The HI0074 family nucleotidyltransferase substrate-binding subunit offers a largely helical site where exposed hydrophobic side chains lie among charged and polar ones. A nanobody has to cover the greasy surface without stranding those polar groups away from water or a partner. Every structure and binding effect described here is computed, with nothing measured.

Target: MKDPKKYTKIELGFSKLSRALISLEDIVFKPVLEDRSNIDATIQRFEFTIELFWKLLRVILESKGVEVQYPKDVLREAFKGHLIDHEQEWLKMLLDRNITSHTYDEQLADKIYNNIRSYIPTLRSTFDKLNFLNHLPYV

Starting nanobody: EVQLVESGGGLVQPGGSLTLSCAASGFTISSYSMAWYRQAPGKKRELVAYILKDGTTDYMKSVKGRFTISRDNAKNSVYLQMNSLRAEDTAVYYCAAASSRPYFEYWGQGTLVTVSS

Predicted structure:
């Protein structure tokens, strides 16, 4: 590597997203603590993971000449361009991320926490697909 | 140490079939998404097919319907069944695994497939 500080936007996005996804996966199936701190941590890590996902998708789309600004439009263009599958599940994830950002409600947090557990396979599969599509072998 | 070893390449006539194998050691493939890539002389390496951790598969357009990716978790191996081979399928084929680390890390050494009359 000629300059260790020169990563592409896409490479940096994958690195950040990989760490966020691993962090979310590490907490999401731990038993619920009495003070509920693992539920709150799961929701915060999910919010961050979703943000990094749509931002990575935006950078990939930009590299293909597609300019989109807002997360919902990014997800739609990503689905249209075959970067992601399961468009309706991704839109539900974006909704859940937006809901938790505005209010805290213990019953709502429990529902979102359970939803996040069900999203994990899709988050991991989408990351791996994007990695295969965009991490061509270094020659 | 993590290792991926491809086998099953060779010379085959157009229209023929080959099965490529990728044996993994040092990790359990059931926890990973797996892919096949290929590189023809003078060309960039390209994605051929993948099988995700959840079992979802997909293929590049030119091989869809002719190639099938599969895995056998008990044998810790991934396969690429290649049917109706064409001259343009001539390439070195590489097996790859998606790491749980920040970057995609694991590649095999490749196996050569030559499709020639």
């Amino acid at each position: 590597m000629k300059d260790p500080k020169k990563y592409t936007k896409i490479e940096l996005g994958f690195s950040k997203l990989s760490r966020a996804l691993i962090s979310l996966e590490d907490i999401v199936f731990k038993p619920v603590l009495e003070d509920r701190s693992n539920i709150d941590a799961t929701i915060q890590r999910f919010e961050f993971t979703i943000e990094l996902f749509w931002k990575l998708l935006r950078v990939i789309l930009e590299s293909k000449g597609v300019e989109v600004q807002y997360p919902k439009d990014v997800l739609r263009e990503a689905f249209k361009g075959h970067l992601i599958d399961h468009e309706q599940e991704w839109l539900k994830m974006l909704l859940d991320r937006n809901i938790t950002s505005h209010t805290y409600d213990e019953q709502l947090a429990d529902k979102i926490y359970n939803n996040i557990r069900s999203y994990i396979p899709t988050l991991r599969s989408t990351f791996d697909k994007l990695n295969f599509l965009n991490h061509l072998p270094y020659v | 140490e993590v290792q991926l070893v491809e086998s099953g390449g060779g010379l085959v006539q157009p229209g023929g079939s080959l099965t490529l194998s990728c044996a993994a050691s040092g990790f359990t493939i059931s926890s990973y998404s797996m892919a096949w890539y290929r590189q023809a002389p003078g060309k960039k390496r390209e994605l051929v097919a993948y099988i995700l951790k959840d079992g979802t598969t997909d293929y590049m357009k030119s091989v869809k319907g002719r190639f099938t990716i599969s895995r056998d978790n008990a044998k810790n191996s991934v396969y690429l069944q290649m049917n109706s081979l064409r001259a343009e399928d001539t390439a070195v084929y590489y097996c790859a695994a998606a790491s749980s680390r920040p970057y995609f890390e694991y590649w095999g050494q490749g196996t050569l497939v030559t499709v020639s009359s």

Numbering runs sequentially along each chain. The starting nanobody, which is the first working design, gathers framework and CDR side chains around target Phe132.

Round 1, M34L+Y50I+S100L, gives a far poorer predicted binder. No reliable pose emerges. Binder Met34 and Ser100 only graze the target, whereas Tyr50 in CDR2 lies against target Lys129 and Phe132, so losing its ring is a plausible cause.

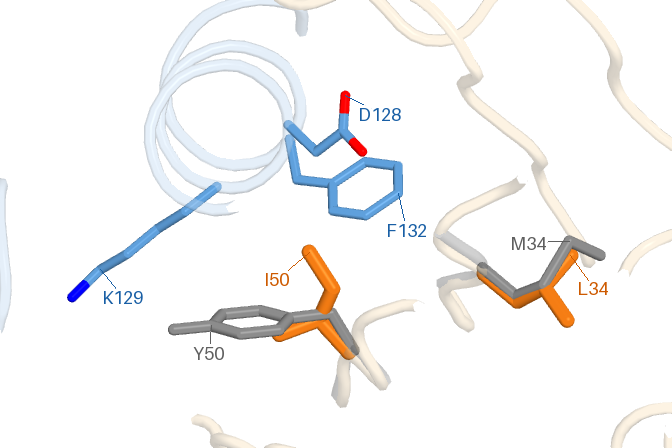
Y50I and M34L are overlaid on the earlier pose near target Asp128, Lys129 and Phe132, with old side chains gray, new ones orange and target residues blue. Throughout, dashed lines are the polar contacts of just the one model drawn; only those that persist from model to model count as bonds in the text.

In round 2, S31G+S33N+F104K is predicted to weaken binding greatly. Of the three binder residues, only Ser33 in CDR1 has steady contacts, hydrogen bonding to target Asp128 and touching Phe132. The longer asparagine may not fit there, but the variant's placement is too uncertain to tell.

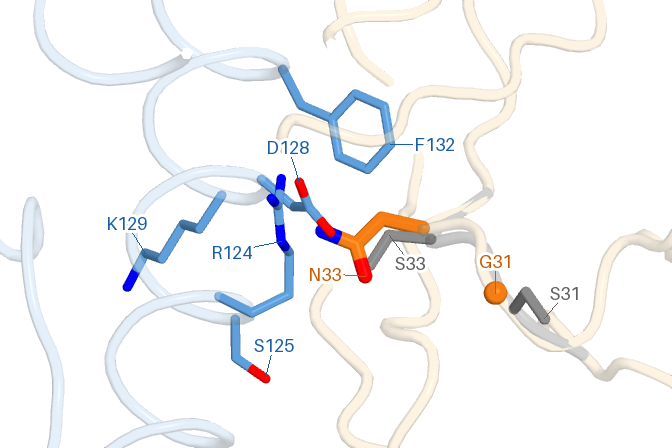
S33N and S31G are overlaid near target Asp128 and Phe132.

With S33N+Y50F+L52Y in round 3, the modelled interaction gets much weaker. The binder loses a hydroxyl at 50 and gains bulk at 52, where leucine nestles among target Ser125, Asp128, Lys129 and Phe132. Crowding is possible, though no dependable structure shows it.

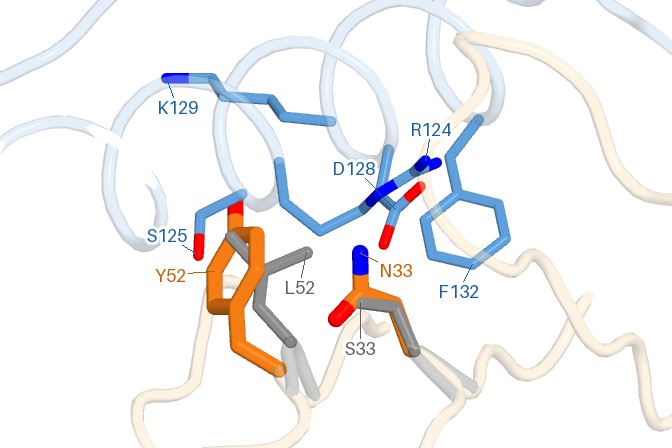
L52Y and S33N are superimposed beside target Ser125, Asp128, Lys129 and Phe132.

Round 4 tries A98Y+S100T in CDR3 and is predicted to be very harmful. A large ring replaces the alanine methyl that touches target Phe132, and the serine near target Ile22 gains a branch. The pose becomes uncertain, leaving the cause open.

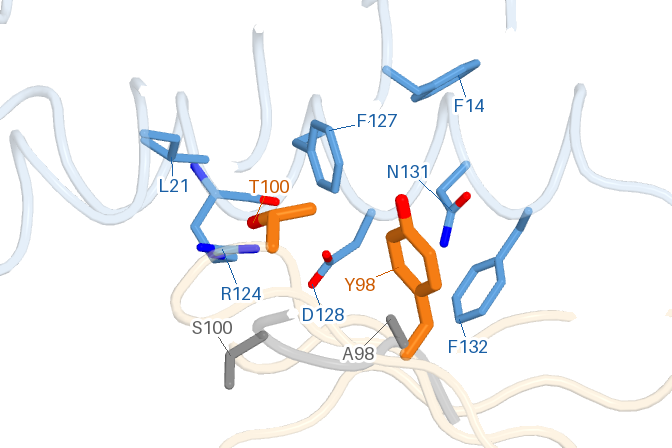
A98Y and S100T are overlaid near target Phe127, Asp128, Asn131 and Phe132.

Round 5, S33V+A98Y, also yields a much poorer predicted binder. Valine cannot keep the hydrogen bond to target Asp128, and both mutations add bulk beside target Phe132, which may explain why no convincing complex forms.

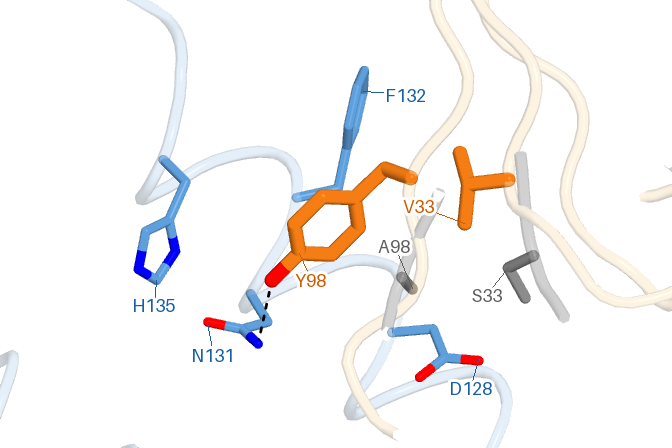
A98Y and S33V appear with target Asp128, Asn131, Phe132 and His135.

In round 6, Y103F+E105Q is predicted to strengthen binding. Neither CDR3 position has a steady contact beforehand. Now binder Phe103 settles against target Phe14, Ser18, Phe127 and Asn131, Gln105 meets target Phe132, and binder Arg101 reaches target Ile22. Shedding a hydroxyl and a charge probably makes the loop cheaper to bury, though the two effects are not separated. Both mutations enter the working design.

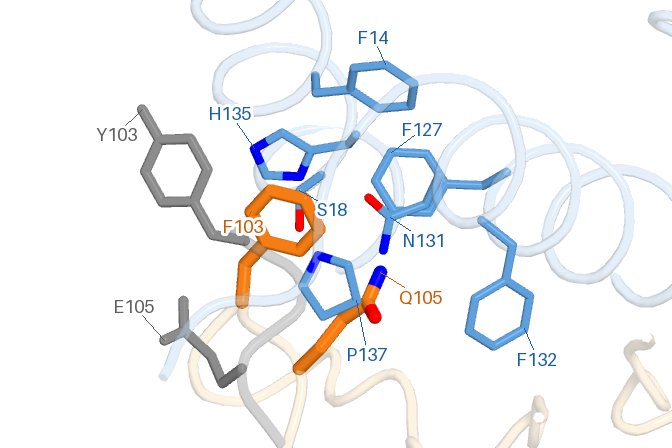
Y103F and E105Q appear with target Phe14, Ser18, Phe127, Asn131 and Phe132.

Round 7, Y50Q+Q105F, makes the modelled interaction far weaker. Both original side chains touch target Phe132, and the variant has no trustworthy pose. A new ring at binder position 105 apparently cannot substitute for the one at 50, or is itself a problem.

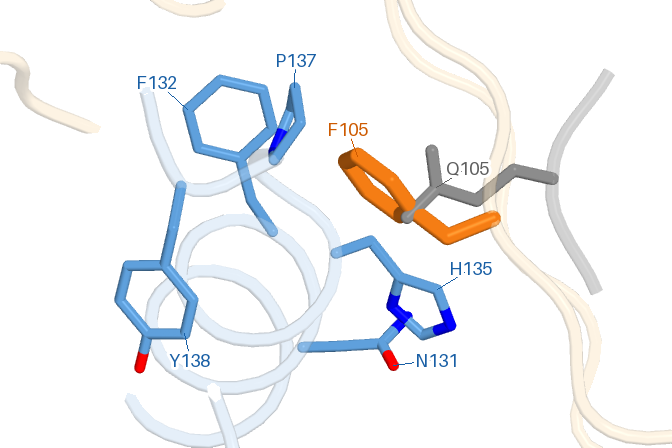
Q105F is shown near target Phe132, His135 and Pro137.

Round 8 brings L52K+Q105E, predicted to be strongly harmful. Two neutral binder residues touching target Phe132 become charged. Stripping water from these charges may be costly, although the complex is too uncertain to confirm this.

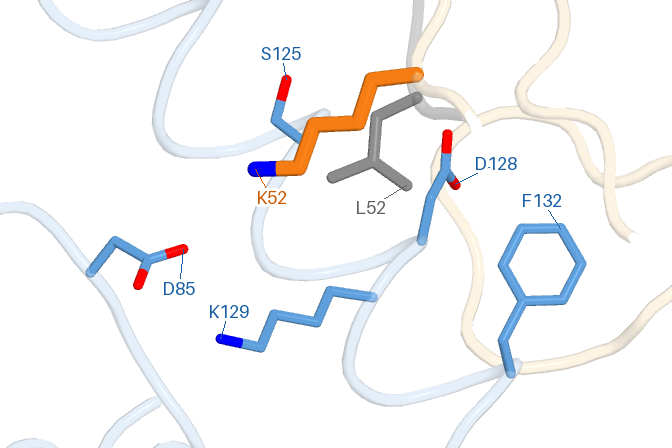
L52K is overlaid near target Asp128, Lys129 and Phe132.

Y50E+R101A, in round 9, is a far poorer predicted binder. It trades the ring beside target Phe132 for an acid and removes the arginine that touches target Ile22 and forms a salt bridge with Asp26. Either loss could account for the lack of a settled pose.

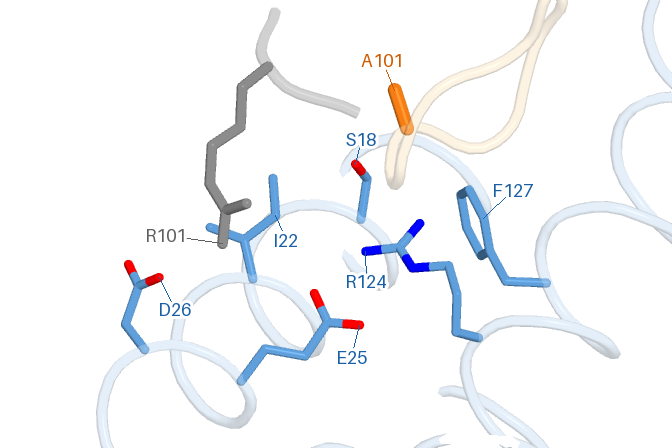
R101A is superimposed beside target Ile22, Glu25 and Asp26.

In round 10, S33N+Q105E is predicted to weaken binding sharply. The serine bonded to target Asp128 is replaced, a charge returns beside target Phe132, and the binder cannot be placed reliably. Both mutations occur in earlier losses, but neither is tested alone.

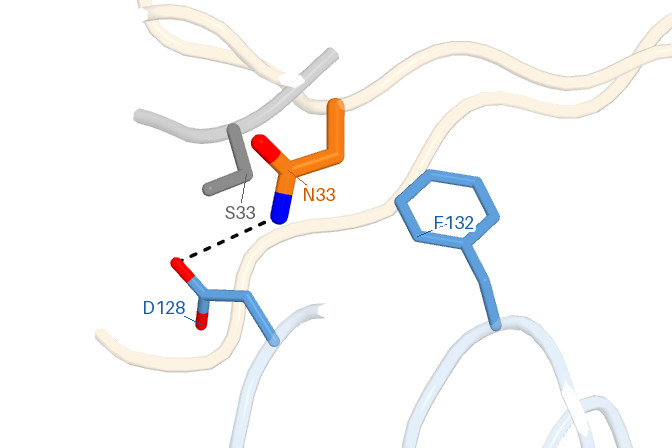
S33N is shown with target Asp128 and Phe132.

Round 11, F103N+F104W, leaves the modelled interaction much weaker. Binder Phe104 merely brushes target Tyr138, while Phe103 covers the patch around target Phe14 and Phe127. No clear pose results, plausibly because a small amide is a poor cover for aromatic surface.

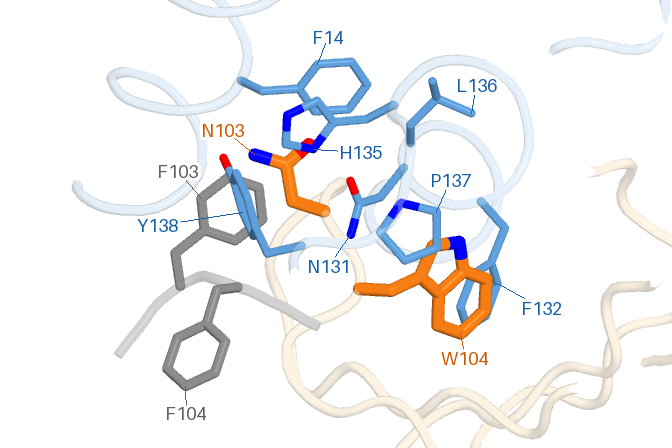
F103N and F104W are overlaid near target Phe14, Asn131 and Tyr138.

Round 12 combines S33V+K53R+S100T and gives a better predicted binder. Binder Val33 gives up the hydrogen bond to target Asp128 but still touches it and Phe132. Arg53 in CDR2 forms a salt bridge with that aspartate, despite lying against the like-charged target Arg124. Binder Thr100 moves from target Ile22 to Asp128 and makes a backbone hydrogen bond with Asn131.

The pose shifts too: binder Arg101 pairs with target Glu11, and framework Tyr37 lets go of target Phe132. The salt bridge from Arg53 may compensate for the missing serine hydroxyl, but the gain belongs to the set, and all three are carried forward.

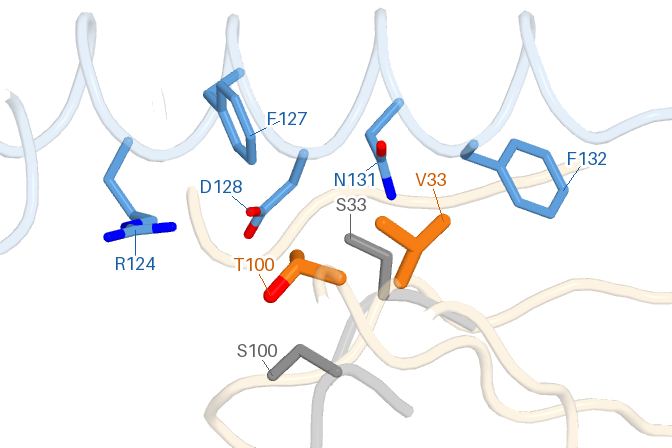
S100T and S33V appear near target Asp128, Asn131 and Phe132, with the old binder laid onto the new pose.

In round 13, I29V+T56S+A98Y is predicted to be very harmful. Binder Ile29 has no steady contact, Thr56 only skims target Asp85 and His86, and Ala98 touches target Phe132. With no credible new pose, the contacts do not explain the loss.

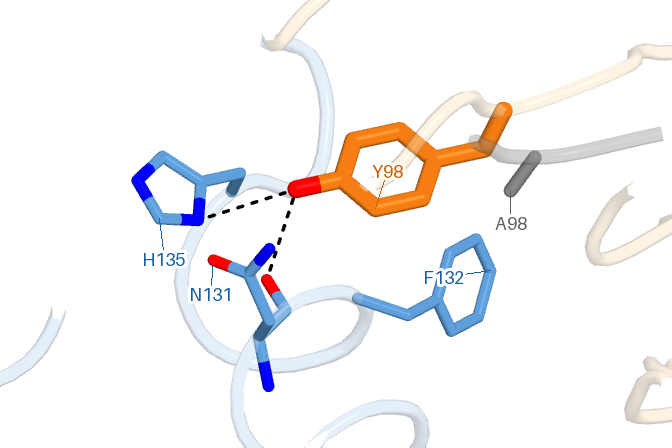
A98Y is shown beside target Asn131, Phe132 and His135.

Round 14, A98Y+F104K, is predicted to weaken binding greatly. Binder Tyr98 hydrogen bonds to target Asn131 and rests on Phe132, but Thr100 loses its bond to target Asn131, and Arg101 trades target Glu11 and Phe127 for Ile22. Position 104 has no steady contact before or after, so any harm from lysine is presumably indirect.

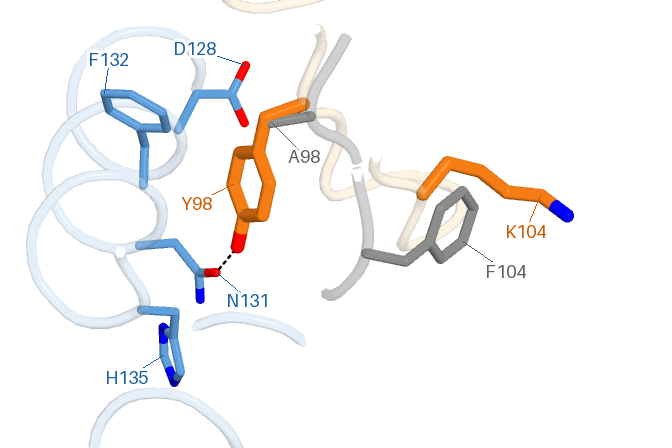
A98Y and F104K appear with target Asp128, Asn131, Phe132 and His135.

With A98Y+P102S in round 15, the modelled interaction gets far stronger. Binder Tyr98 again bonds to target Asn131 and touches Phe132, and now reaches His135 as well. Binder Thr100 exchanges its bond to target Asn131 for a backbone hydrogen bond with Ser18 and a hydrogen bond to Asp128, while the salt bridge to target Glu11 disappears.

Like the proline it replaces, binder Ser102 has no steady contact. Removing proline may let CDR3 rearrange around the tyrosine, which would fit the losses in all four earlier A98Y variants, but P102S is never tested alone. The pair joins the working design.

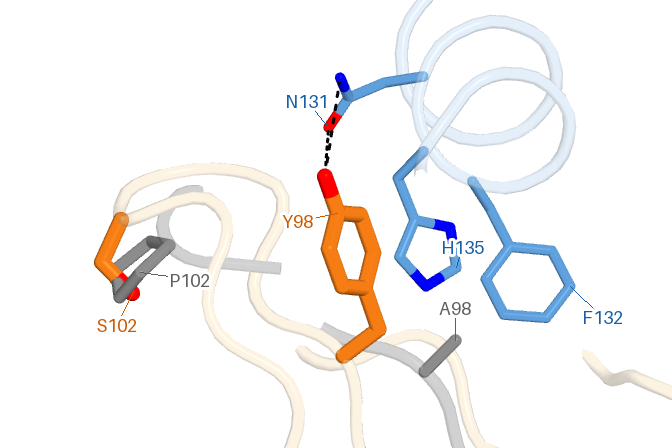
A98Y and P102S are shown with target Asn131, Phe132 and His135.

Round 16, Y98A+T100V, produces a much poorer predicted binder. It removes the ring bonded to target Asn131 and swaps the hydroxyl bonded to target Asp128 for a methyl. No reliable pose remains, and either change could be responsible.

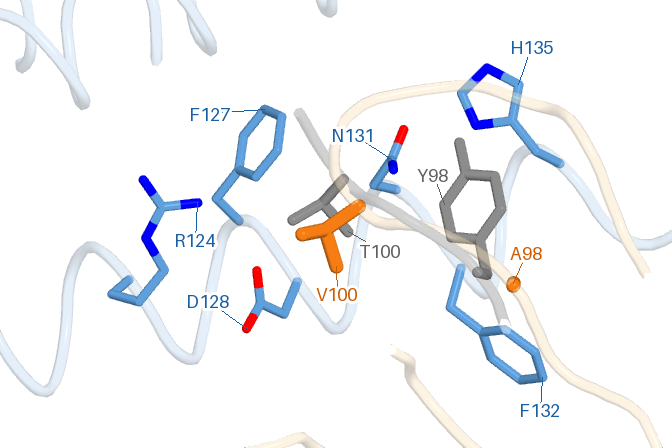
T100V and Y98A appear near target Asp128, Asn131 and Phe132.

In round 17, T100S+R101S is predicted to weaken binding. Binder Ser100 keeps the hydrogen bond to target Asp128 but packs less widely, Ser101 only grazes target Ser18 and Ile22, and binder Gln105 loses a hydrogen bond to target His135. The smaller side chains probably cover too little surface, and the working design stays unchanged.

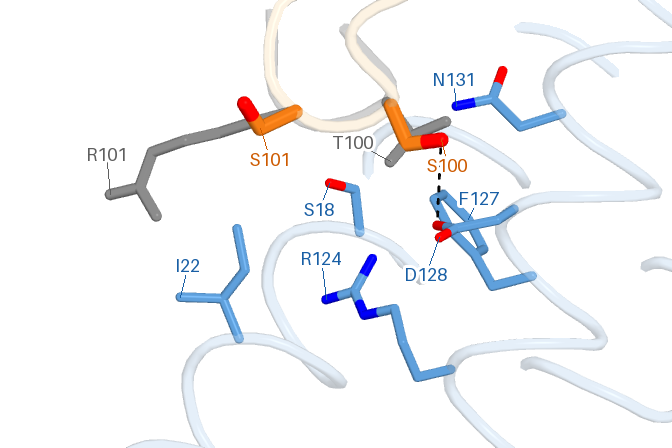
T100S and R101S are shown with target Ser18, Ile22, Phe127 and Asp128.

The best design overall comes from round 15. It carries S33V+K53R+A98Y+S100T+P102S+Y103F+E105Q and is a far better predicted binder than the start, with a confidently modelled interface.

Its sequence: EVQLVESGGGLVQPGGSLTLSCAASGFTISSYVMAWYRQAPGKKRELVAYILRDGTTDYMKSVKGRFTISRDNAKNSVYLQMNSLRAEDTAVYYCAAYSTRSFFQYWGQGTLVTVSS

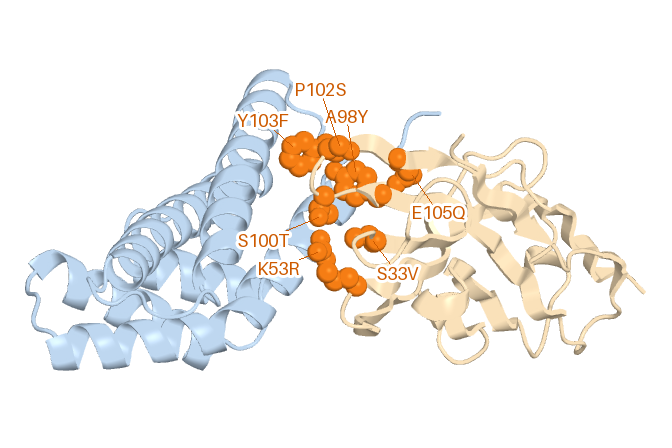
The whole complex shows the target in pale blue and the binder in pale orange, with mutated side chains as orange spheres.

The predictions favor an uncharged, largely hydrophobic surround for target Phe132, supplied by binder Val33, Ala35, Leu47, Tyr50 and Tyr98, with Leu52 alongside and Phe103 covering the patch at target Phe14. Tyrosine at 98 is favored only together with serine in place of Pro102.

Around this core they favor matched polar partners: binder Arg53 and Thr100 for target Asp128, binder Asp54 for target Ser125, the Tyr98 hydroxyl for target Asn131, and neutral Gln105 for target His135. The long binder Arg101 reaches target Ile22.

They disfavor replacing binder Tyr50, Leu52 or Arg101, and placing asparagine at 33 or 103, lysine at 104 or glutamate at 105. Each caution rests on combined mutations, so a residue that fares badly in one setting may still suit another.